Reading an Interface One Mutation at a Time: A Small Binder on a Thioesterase

The surface covered here belongs to a thioesterase from Hyphomonadaceae, one of a broad class of enzymes that cut thioester bonds. It combines a helix (Gly54, Pro55, Thr56, Met58, Ser59, Asp62, Thr63), a strand running from Thr81 to Phe88, and loop residues Phe18, Arg47, Pro48 and Ser53. Greasy patches such as Met58 and Phe88 therefore lie close to polar groups and to charges of both signs. The binder is a minibinder of 84 residues. Structures and outcomes alike are computed by a model: they are likely, but no experiment has verified them.

Target sequence: MASKVTVSELNSFFSEAFPGEGTRPEIVDLEEGMARVRLGYSDRFLRPGGVISGPTQMSLADTATYAAIFTLEGITPYAVTSNLNMNFLNACKAGTVYATAKILKAGKRLIVAEVDIREESMTEPASHAIVTYALPSKPKT

Starting binder sequence: GVLERRRMRFIIDDDDDDDDVDVTVEFNGGRVPLTVSNVNDLPFVFSAAEFFIPGDQFRTVNVNVKRKDGKLVIDVEVRVYDDQ

Structure prediction before any mutation:
């Protein structure tokens, strides 16, 4: 089964939706119910001690989940984060970071994903997340 | 075991186009400021202006967001473990 959106379409959407400056997440792979997102290195992502900060990883987990939802729903602004549960397992090395989100369940009102986050050289995850998105029951009145 | 647990609740008017929430979560030995952005329209953007974590400790962060009576209610729970 194929994604309802392409990598090019999602990256175009994100560049318009997040017009800020500096390094931003880039969609690098999509499958039905899966998105892989790449965050290029920037010193602004570091915490003291020279590793990628927890907040950076949390934002990447949420972004990757949002992208994975579009593979099932198409580009729609209706899904919103309801819960983010992060487990920080290993220090995330300074470098390029990948987040791989996989949809576990796409229900009528809730979509649940898991996310693996690691720097490109790591053989174990830096963090793992369970992310829940809510779908509004009536998107317009 | 669990060395520290902190819970915080933030309530934001849902009619504000700028949905940034600056929170400070205090841990044993420091503070961790956390900004939650774009809670209404787009994926969350989490950022920290300044960040201090004592040592390399396993930790869990849970963020729960719900909408009630025209407001966003954001609950943050942070747990720090001593993995011995």
């Amino acid at each position: 089964m194929a994604s309802k959106v392409t990598v090019s379409e999602l990256n175009s959407f994100f560049s318009e939706a997040f017009p800020g400056e500096g390094t931003r997440p880039e969609i690098v792979d999509l499958e039905e119910g899966m998105a892989r997102v790449r965050l290029g290195y920037s010193d602004r992502f570091l915490r003291p001690g020279g590793v990628i900060s927890g907040p950076t990883q949390m934002s990447l987990a949420d972004t990757a989940t949002y992208a994975a939802i579009f593979t099932l729903e198409g580009i729609t602004p209706y899904a919103v984060t309801s819960n983010l549960n992060m487990n920080f397992l290993n220090a995330c090395k300074a470098g390029t970071v990948y987040a791989t989100a996989k949809i576990l369940k796409a229900g009528k009102r809730l979509i649940v994903a898991e996310v693996d986050i690691r720097e490109e050289s790591m053989t174990e995850p830096a963090s793992h997340a369970i992310v829940t998105y809510a779908l509004p029951s009536k998107p317009k009145t | 075991g669990v060395l520290e647990r902190r819970r915080m609740r933030f309530i934001i008017d849902d009619d504000d186009d700028d949905d940034d929430v600056d929170v400070t979560v205090e841990f044993n030995g420091g503070r961790v400021p956390l900004t939650v952005s774009n809670v209404n329209d787009l994926p969350f953007v989490f950022s920290a202006a300044e960040f201090f974590i004592p040592g390399d400790q396993f930790r869990t962060v849970n963020v729960n967001v719900k909408r009630k009576d025209g407001k966003l209610v954001i609950d943050v729970e942070v747990r720090v473990y001593d993995d011995q």

Each candidate below carries two mutations and is compared with the reference, the best design so far. The starting binder is the first reference.

1. What happens when the binder swaps two hydrophobic residues for polar ones, Phe44→Ser in its first helix and Val61→Asn in its fourth strand? The reference has no reliable modelled placement on the target, so the old contacts of both residues are unknown. Prediction: a loss, and the reference stays as it is. The candidate has no reliable placement either, so contacts cannot explain the result.

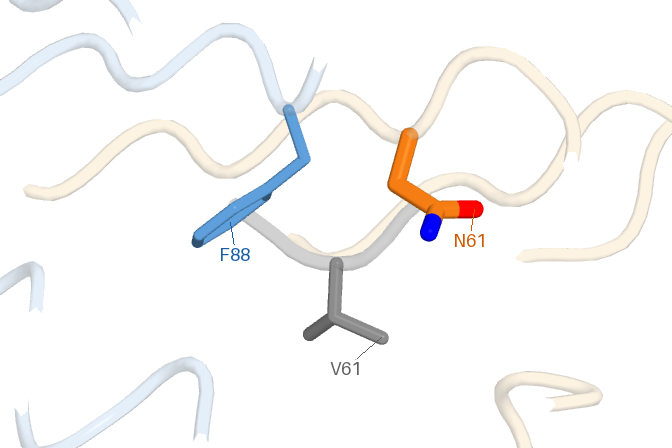
Val61→Asn in close-up, with the old side chain gray, the new one orange and the target's Phe88 blue; the old binder is laid onto the new pose. In every panel, a dashed line is a polar contact in that particular model; the text follows the consensus of the predictions, so the two can differ.

2. Would more polarity in the first helix help? This candidate combines Pro43→Gln, near the helix start, with Phe51→Tyr, which adds a hydroxyl to an aromatic ring. Neither old residue has a dependable contact to report. Prediction: another loss, so neither mutation is kept. The new residues also lack a trustworthy placement, and the cause stays open.

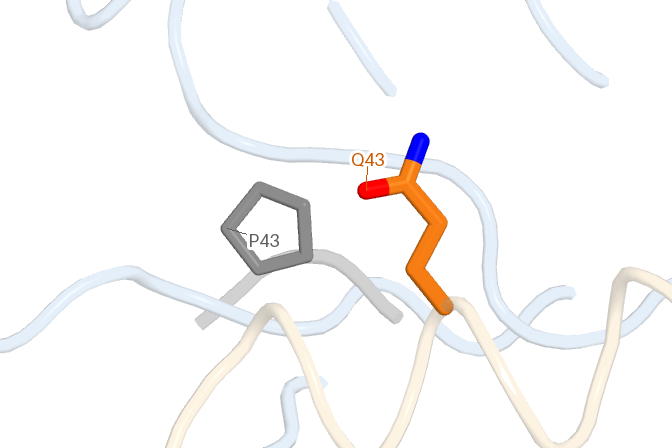
Pro43→Gln in close-up, the old binder laid onto the new pose, with no target residue close enough to be drawn.

3. The fourth strand now changes at two neighboring positions: Thr60→Ser and Val61→Ala. Both trim the side chain, and again the old contacts are undefined. Does less bulk help or hurt? Prediction: a large gain, and both mutations enter the reference. The binder now has a modelled pose in which Ala61 packs against the target's Met58 and pairs with Met86, backbone to backbone, while Ser60 lightly grazes Met86, Asn87 and Phe88. A small nonpolar side chain plausibly suits the space beside Met58, though the two mutations share the credit.

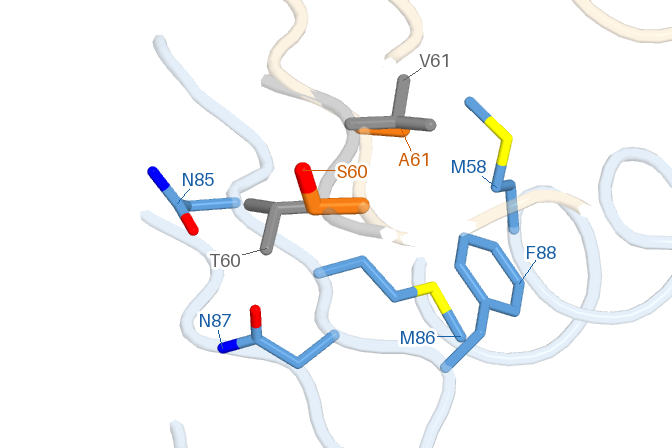
Val61→Ala and Thr60→Ser in close-up, with the target's Met58, Asn85, Met86, Asn87 and Phe88.

4. Ala49, in the first helix, has no steady contact with the target. Phe58, in the loop before the fourth strand, packs against Gly54, Pro55, Met58 and Phe88. What do Ala49→Leu and Phe58→Tyr do together? Prediction: this pair brings a gain and joins the reference. Leu49 now reaches Pro55 and Met58, while Tyr58 keeps all the contacts of the old ring. The added hydrophobic contact from Leu49 is a likely contributor, but the pair is not separated here.

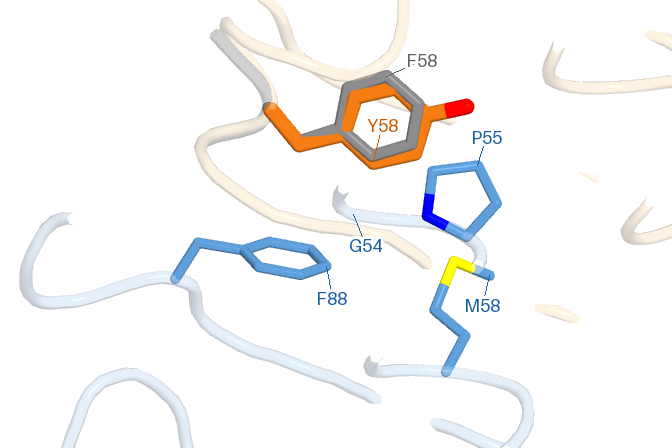
Phe58→Tyr in close-up, with the target's Gly54, Pro55, Met58 and Phe88.

5. Leu42, in the loop leading into the first helix, packs on the target's Thr81; Ser60 only grazes Met86, Asn87 and Phe88. Can the binder accept a larger, aromatic Leu42→Tyr along with a more polar Ser60→Asn? Prediction: a large loss, leaving the reference unchanged. The modelled placement is no longer reliable, so there are no new contacts to read. Tyrosine's extra size may be hard to fit at position 42, but Asn60 could share the blame.

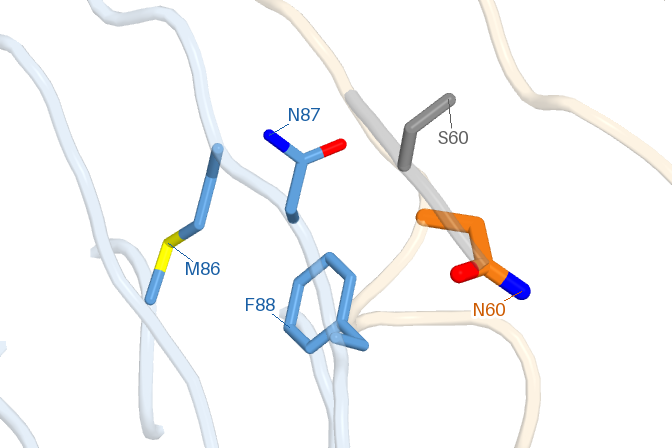
Ser60→Asn in close-up, the candidate laid onto the reference pose, with the target's Met86, Asn87 and Phe88.

6. Two first-helix residues change next, Phe46→Met and Glu50→Ile. Phe46 packs on Met58 and Ser59. Glu50 forms a salt bridge with Arg47, hydrogen bonds to Ser53 and packs on Pro55. Could two flexible or greasy side chains do as well? Prediction: a loss; the reference holds. The pose shifts, Met46 keeps only Met58, and Ile50 packs on Pro55 and Thr56. Leu42 loses Thr81 and Leu49 loses Met58. Isoleucine has no charge to offer Arg47, which probably contributes.

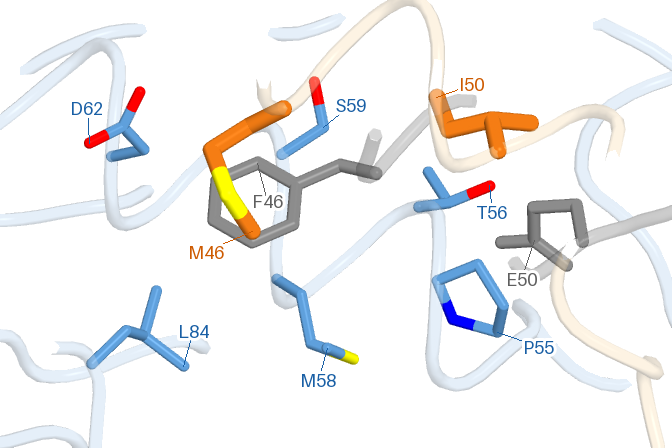
Glu50→Ile and Phe46→Met in close-up, the old binder laid onto the new pose, with the target's Pro55, Thr56, Met58, Ser59, Asp62 and Leu84.

7. What if Phe46 becomes a larger aromatic residue instead? Phe46→Trp is paired with Asn62→Gln in the fourth strand, where Asn62 hydrogen bonds to the target's Asn83. Prediction: no clear change, so the reference is kept. Trp46 still packs on Met58 and Ser59, consistent with either aromatic ring serving there. Gln62 gives up the bond to Asn83 and lightly meets Leu84 and Asn85, while Glu50 gains a hydrogen bond to Thr56.

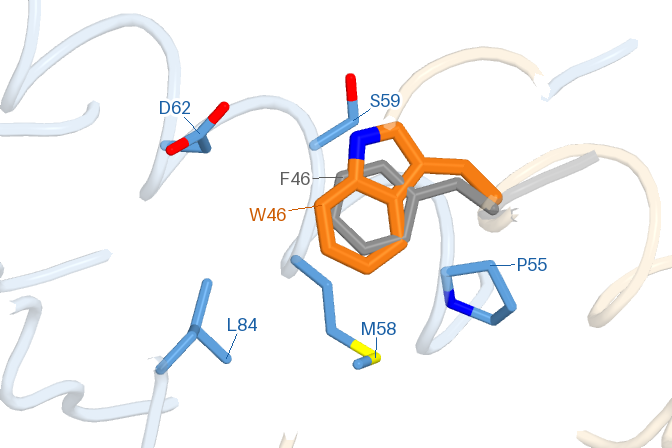
Phe46→Trp in close-up, with the target's Pro55, Met58, Ser59, Asp62 and Leu84.

8. Leu49 packs on Pro55 and Met58, and Tyr58 packs on Gly54, Pro55, Met58 and Phe88. How much of that greasy contact can be pared back, with Leu49→Val shortening one side chain and Tyr58→Asn removing a ring? Prediction: the loss is large, and neither mutation is carried forward. No dependable pose remains. Replacing an aromatic ring with a small polar group likely costs hydrophobic contact, although the shorter Val49 may matter too.

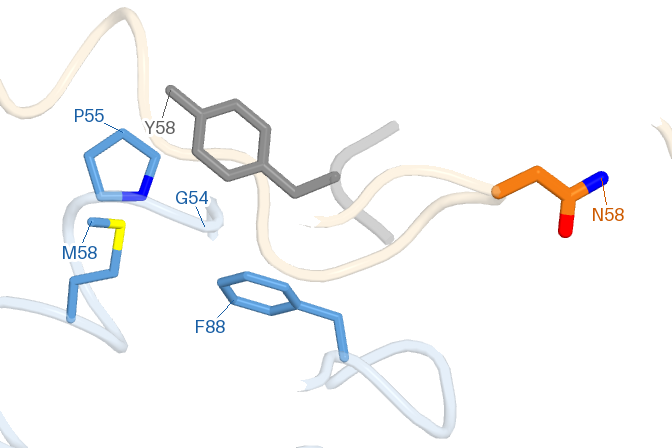
Tyr58→Asn in close-up, the candidate laid onto the reference pose, with the target's Gly54, Pro55, Met58 and Phe88.

9. The same two positions return with gentler changes. Leu49→Met swaps one hydrophobic side chain for another, and Tyr58→Phe drops only a hydroxyl. Do the contacts with Pro55, Met58, Gly54 and Phe88 depend on such details? Prediction: neither gain nor loss stands out, and the reference remains. Both new residues keep the listed contacts of the old ones, though Val63 no longer packs on Leu84. Similar hydrophobic character seems to be enough.

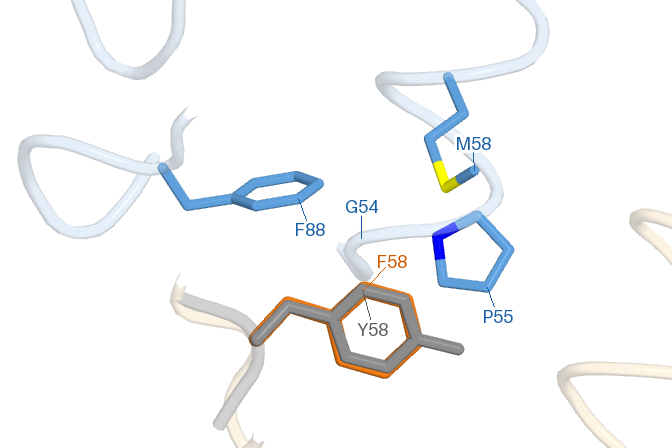
Tyr58→Phe in close-up, with the target's Gly54, Pro55, Met58 and Phe88.

10. Is the length of the acidic side chain at position 50 important? Glu50→Asp keeps the charge on a shorter arm. It comes with Ser60→Glu, which places a new negative charge where serine only grazes Met86, Asn87 and Phe88. Prediction: about level with the reference, which does not change. Asp50 retains the salt bridge with Arg47, the hydrogen bond to Ser53 and the packing on Pro55, and Glu60 still makes only light contact. The preserved charge at 50 is a plausible reason for the small effect.

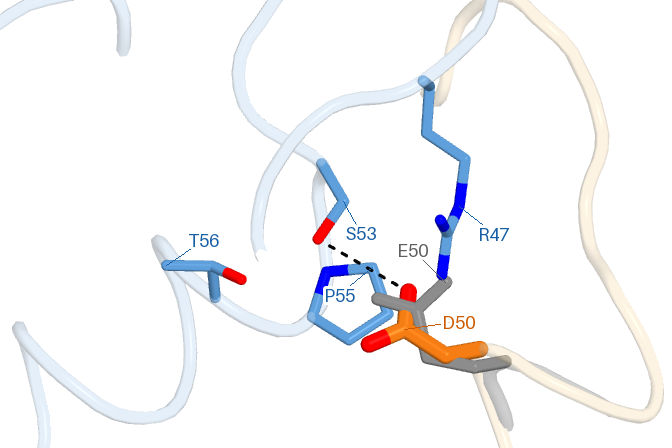
Glu50→Asp in close-up, with the target's Arg47, Ser53, Pro55 and Thr56.

11. Glu50→Asp appears again, now with Arg59→Gln at the start of the fourth strand. Arg59 pairs with the target's Phe88 through its backbone, and Glu50 has the same contacts as before. Does removing the arginine's positive charge matter? Prediction: no clear change, and the reference stands. Gln59 keeps the backbone pairing, as a contact that does not rely on the side chain might. Asp50, however, now shows only packing on Pro55, without its links to Arg47 and Ser53.

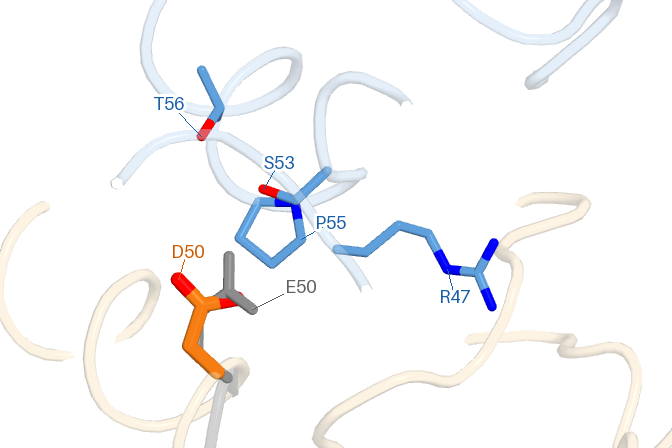
Glu50→Asp, from the candidate that also carries Arg59→Gln, with the target's Arg47, Ser53, Pro55 and Thr56.

12. Can a long, uncharged side chain stand in for Glu50, which bridges to Arg47, bonds to Ser53 and packs on Pro55? The candidate joins Glu50→Met with Ser60→Thr, which puts back the starting residue at a lightly touching position. Prediction: a large loss, so both mutations are dropped. The pose is no longer reliable. Methionine cannot replace glutamate's charge beside Arg47, a likely part of the problem, but Thr60 is not ruled out.

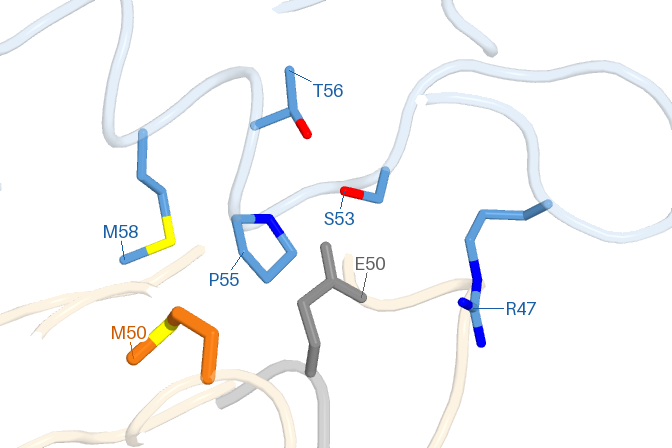
Glu50→Met in close-up, the candidate laid onto the reference pose, with the target's Arg47, Ser53, Pro55, Thr56 and Met58.

13. Tyr58→Phe is tried once more, this time beside Arg59→Pro. Tyr58 packs on Gly54, Pro55, Met58 and Phe88; Arg59 pairs with Phe88 through its backbone. What does a proline do at the start of this strand? Prediction: a large loss, with the reference untouched. Phe58 keeps only Phe88, although the backbone contact at position 59 is still listed. Since Phe58 appears in a roughly neutral candidate above, the rigid proline is the likelier cause, but that is not isolated.

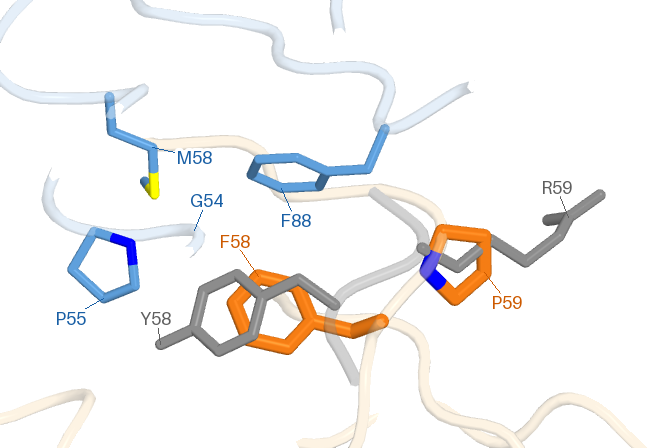
Tyr58→Phe and Arg59→Pro in close-up, with the target's Gly54, Pro55, Met58 and Phe88.

14. Pro43→Gln returns, now in a binder with a modelled pose, together with Asp83→Ile near the chain's end. Neither Pro43 nor Asp83 has a steady contact with the target. Can changes at such quiet positions matter? Prediction: a gain, and both mutations enter the reference. Gln43 hydrogen bonds to Ser59, a sensible match of polar groups, and Phe46 also packs on Asp62. Asn62 loses its bond to Asn83, and Ile83 still has no steady contact, so its share is unclear.

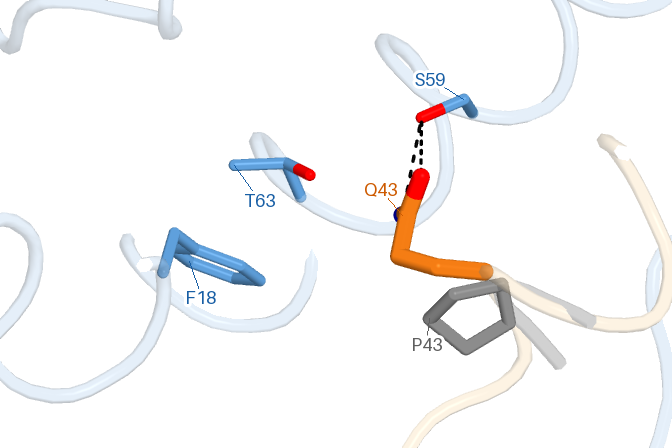
Pro43→Gln in close-up, with the target's Phe18, Ser59 and Thr63.

15. In the updated reference, Glu50 hydrogen bonds to Ser53 and packs on Pro55, and Arg59 still pairs with Phe88 through its backbone. How does Glu50→Asp fare with Arg59→Val? Prediction: a large loss, and the reference stays. Asp50 keeps only Pro55. Val59 holds the backbone pairing and adds packing on Phe88, while Ile53 also gains Phe88, Tyr58 gains Leu89 and Asn62 regains Asn83. Yet Leu49 loses Pro55, and Tyr58 loses both Gly54 and Pro55. That lost packing may outweigh the new contacts.

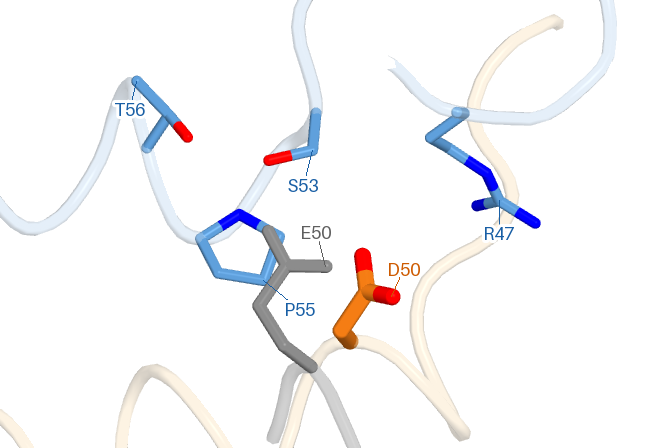
Glu50→Asp, from the candidate that also carries Arg59→Val, with the target's Arg47, Ser53, Pro55 and Thr56.

16. Arg59→Val is now paired with Asp56→Val in the loop before the strand. Asp56 engages Arg47 by a salt bridge, by packing and through a backbone hydrogen bond; Arg59 has its backbone pairing with Phe88. Is the charge at 56 essential? Prediction: hardly any difference, so the reference is retained. Val56 only brushes Arg47, but Gln57 and Ile83 now pack on that arginine and Asn62 bonds to Asn83. These gains may offset the lost charge pairing. Val59 keeps its backbone link.

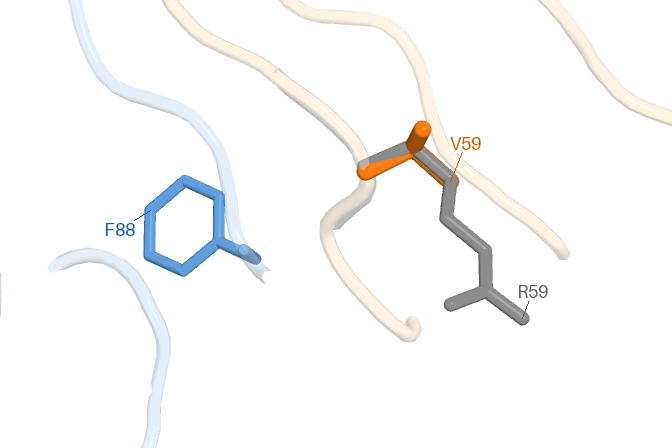
Arg59→Val in close-up, with the target's Phe88.

17. Leu42 packs on Thr81, while Glu50 bonds to Ser53 and packs on Pro55. What follows from Leu42→Pro together with Glu50→Ala, which cuts the acidic side chain down to a small nonpolar one? Prediction: a large loss, and the reference is unchanged. Pro42 leaves Thr81 and lightly meets Asp62; Ala50 keeps Pro55 but not Ser53. New packing by Gln43 on Ser59 and Gln57 on Arg47 does not compensate. Alanine cannot form glutamate's side-chain hydrogen bond, a probable but unisolated factor.

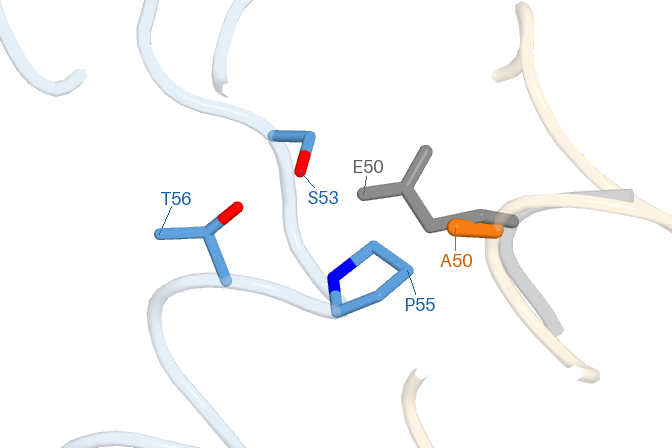
Glu50→Ala in close-up, with the target's Ser53, Pro55 and Thr56.

18. Does another negative charge near Arg47 help? Gln57→Glu, in the loop, replaces a residue that only brushes that arginine. Val23→Ile, in the second strand, enlarges a side chain with no steady target contact. Prediction: a loss, leaving the reference as it was. Glu57 makes no steady contact despite its suitable charge, Ile23 makes none either, and Asn62 regains its bond to Asn83. The contacts do not explain the loss.

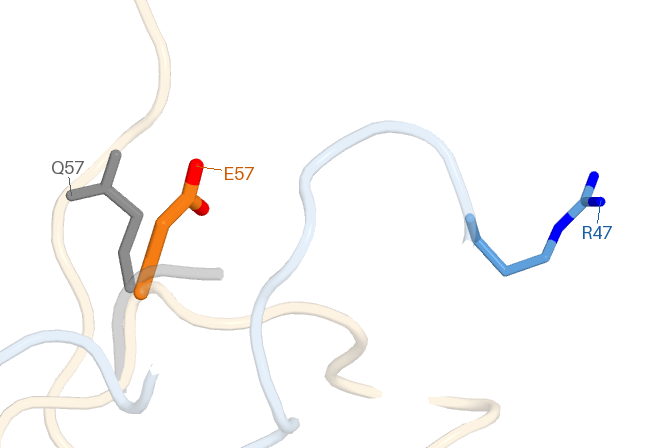
Gln57→Glu in close-up, with the target's Arg47.

The overall best is the candidate from paragraph 14, predicted to be a large gain over the starting binder. It carries Pro43→Gln, Ala49→Leu, Phe58→Tyr, Thr60→Ser, Val61→Ala and Asp83→Ile.

Final binder sequence: GVLERRRMRFIIDDDDDDDDVDVTVEFNGGRVPLTVSNVNDLQFVFSALEFFIPGDQYRSANVNVKRKDGKLVIDVEVRVYDIQ

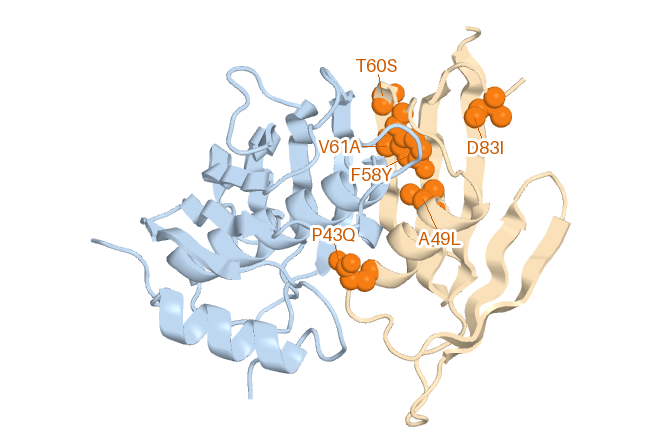
The whole final complex, with the target pale blue, the binder pale orange and the side chains that differ from the start shown as orange spheres.

What this target wants from a binder

The predictions favor a hydrophobic center built around the target's Pro55, Met58 and Phe88. Position 58 suits an aromatic ring, tyrosine or phenylalanine, and position 49 suits leucine or methionine. The candidate with Asn58 and Val49 together fares badly. Position 46 accepts phenylalanine or tryptophan, while methionine there is tested only alongside a harmful or neutral partner that cannot be told apart. At position 61, small alanine is favored beside Met58.

Around that center, polar matches help. Gln43 can meet Ser59, but its gain arrives with Ile83. Position 50 is best kept as glutamate: the uncharged replacements all come with losses, though always beside a second mutation, and aspartate gives mixed results. Asp56 meets Arg47, yet valine there is tolerated in one candidate, so this charge looks useful rather than essential.

The fourth strand also holds on through its backbone, at positions 59, 61, 63 and 65. Position 59 tolerates some side-chain changes, but proline is best avoided. Position 60 makes only light contact, and serine is a safe choice. Leucine at 42 is worth keeping, since both candidates that replace it lose heavily, again with partners that may share the blame.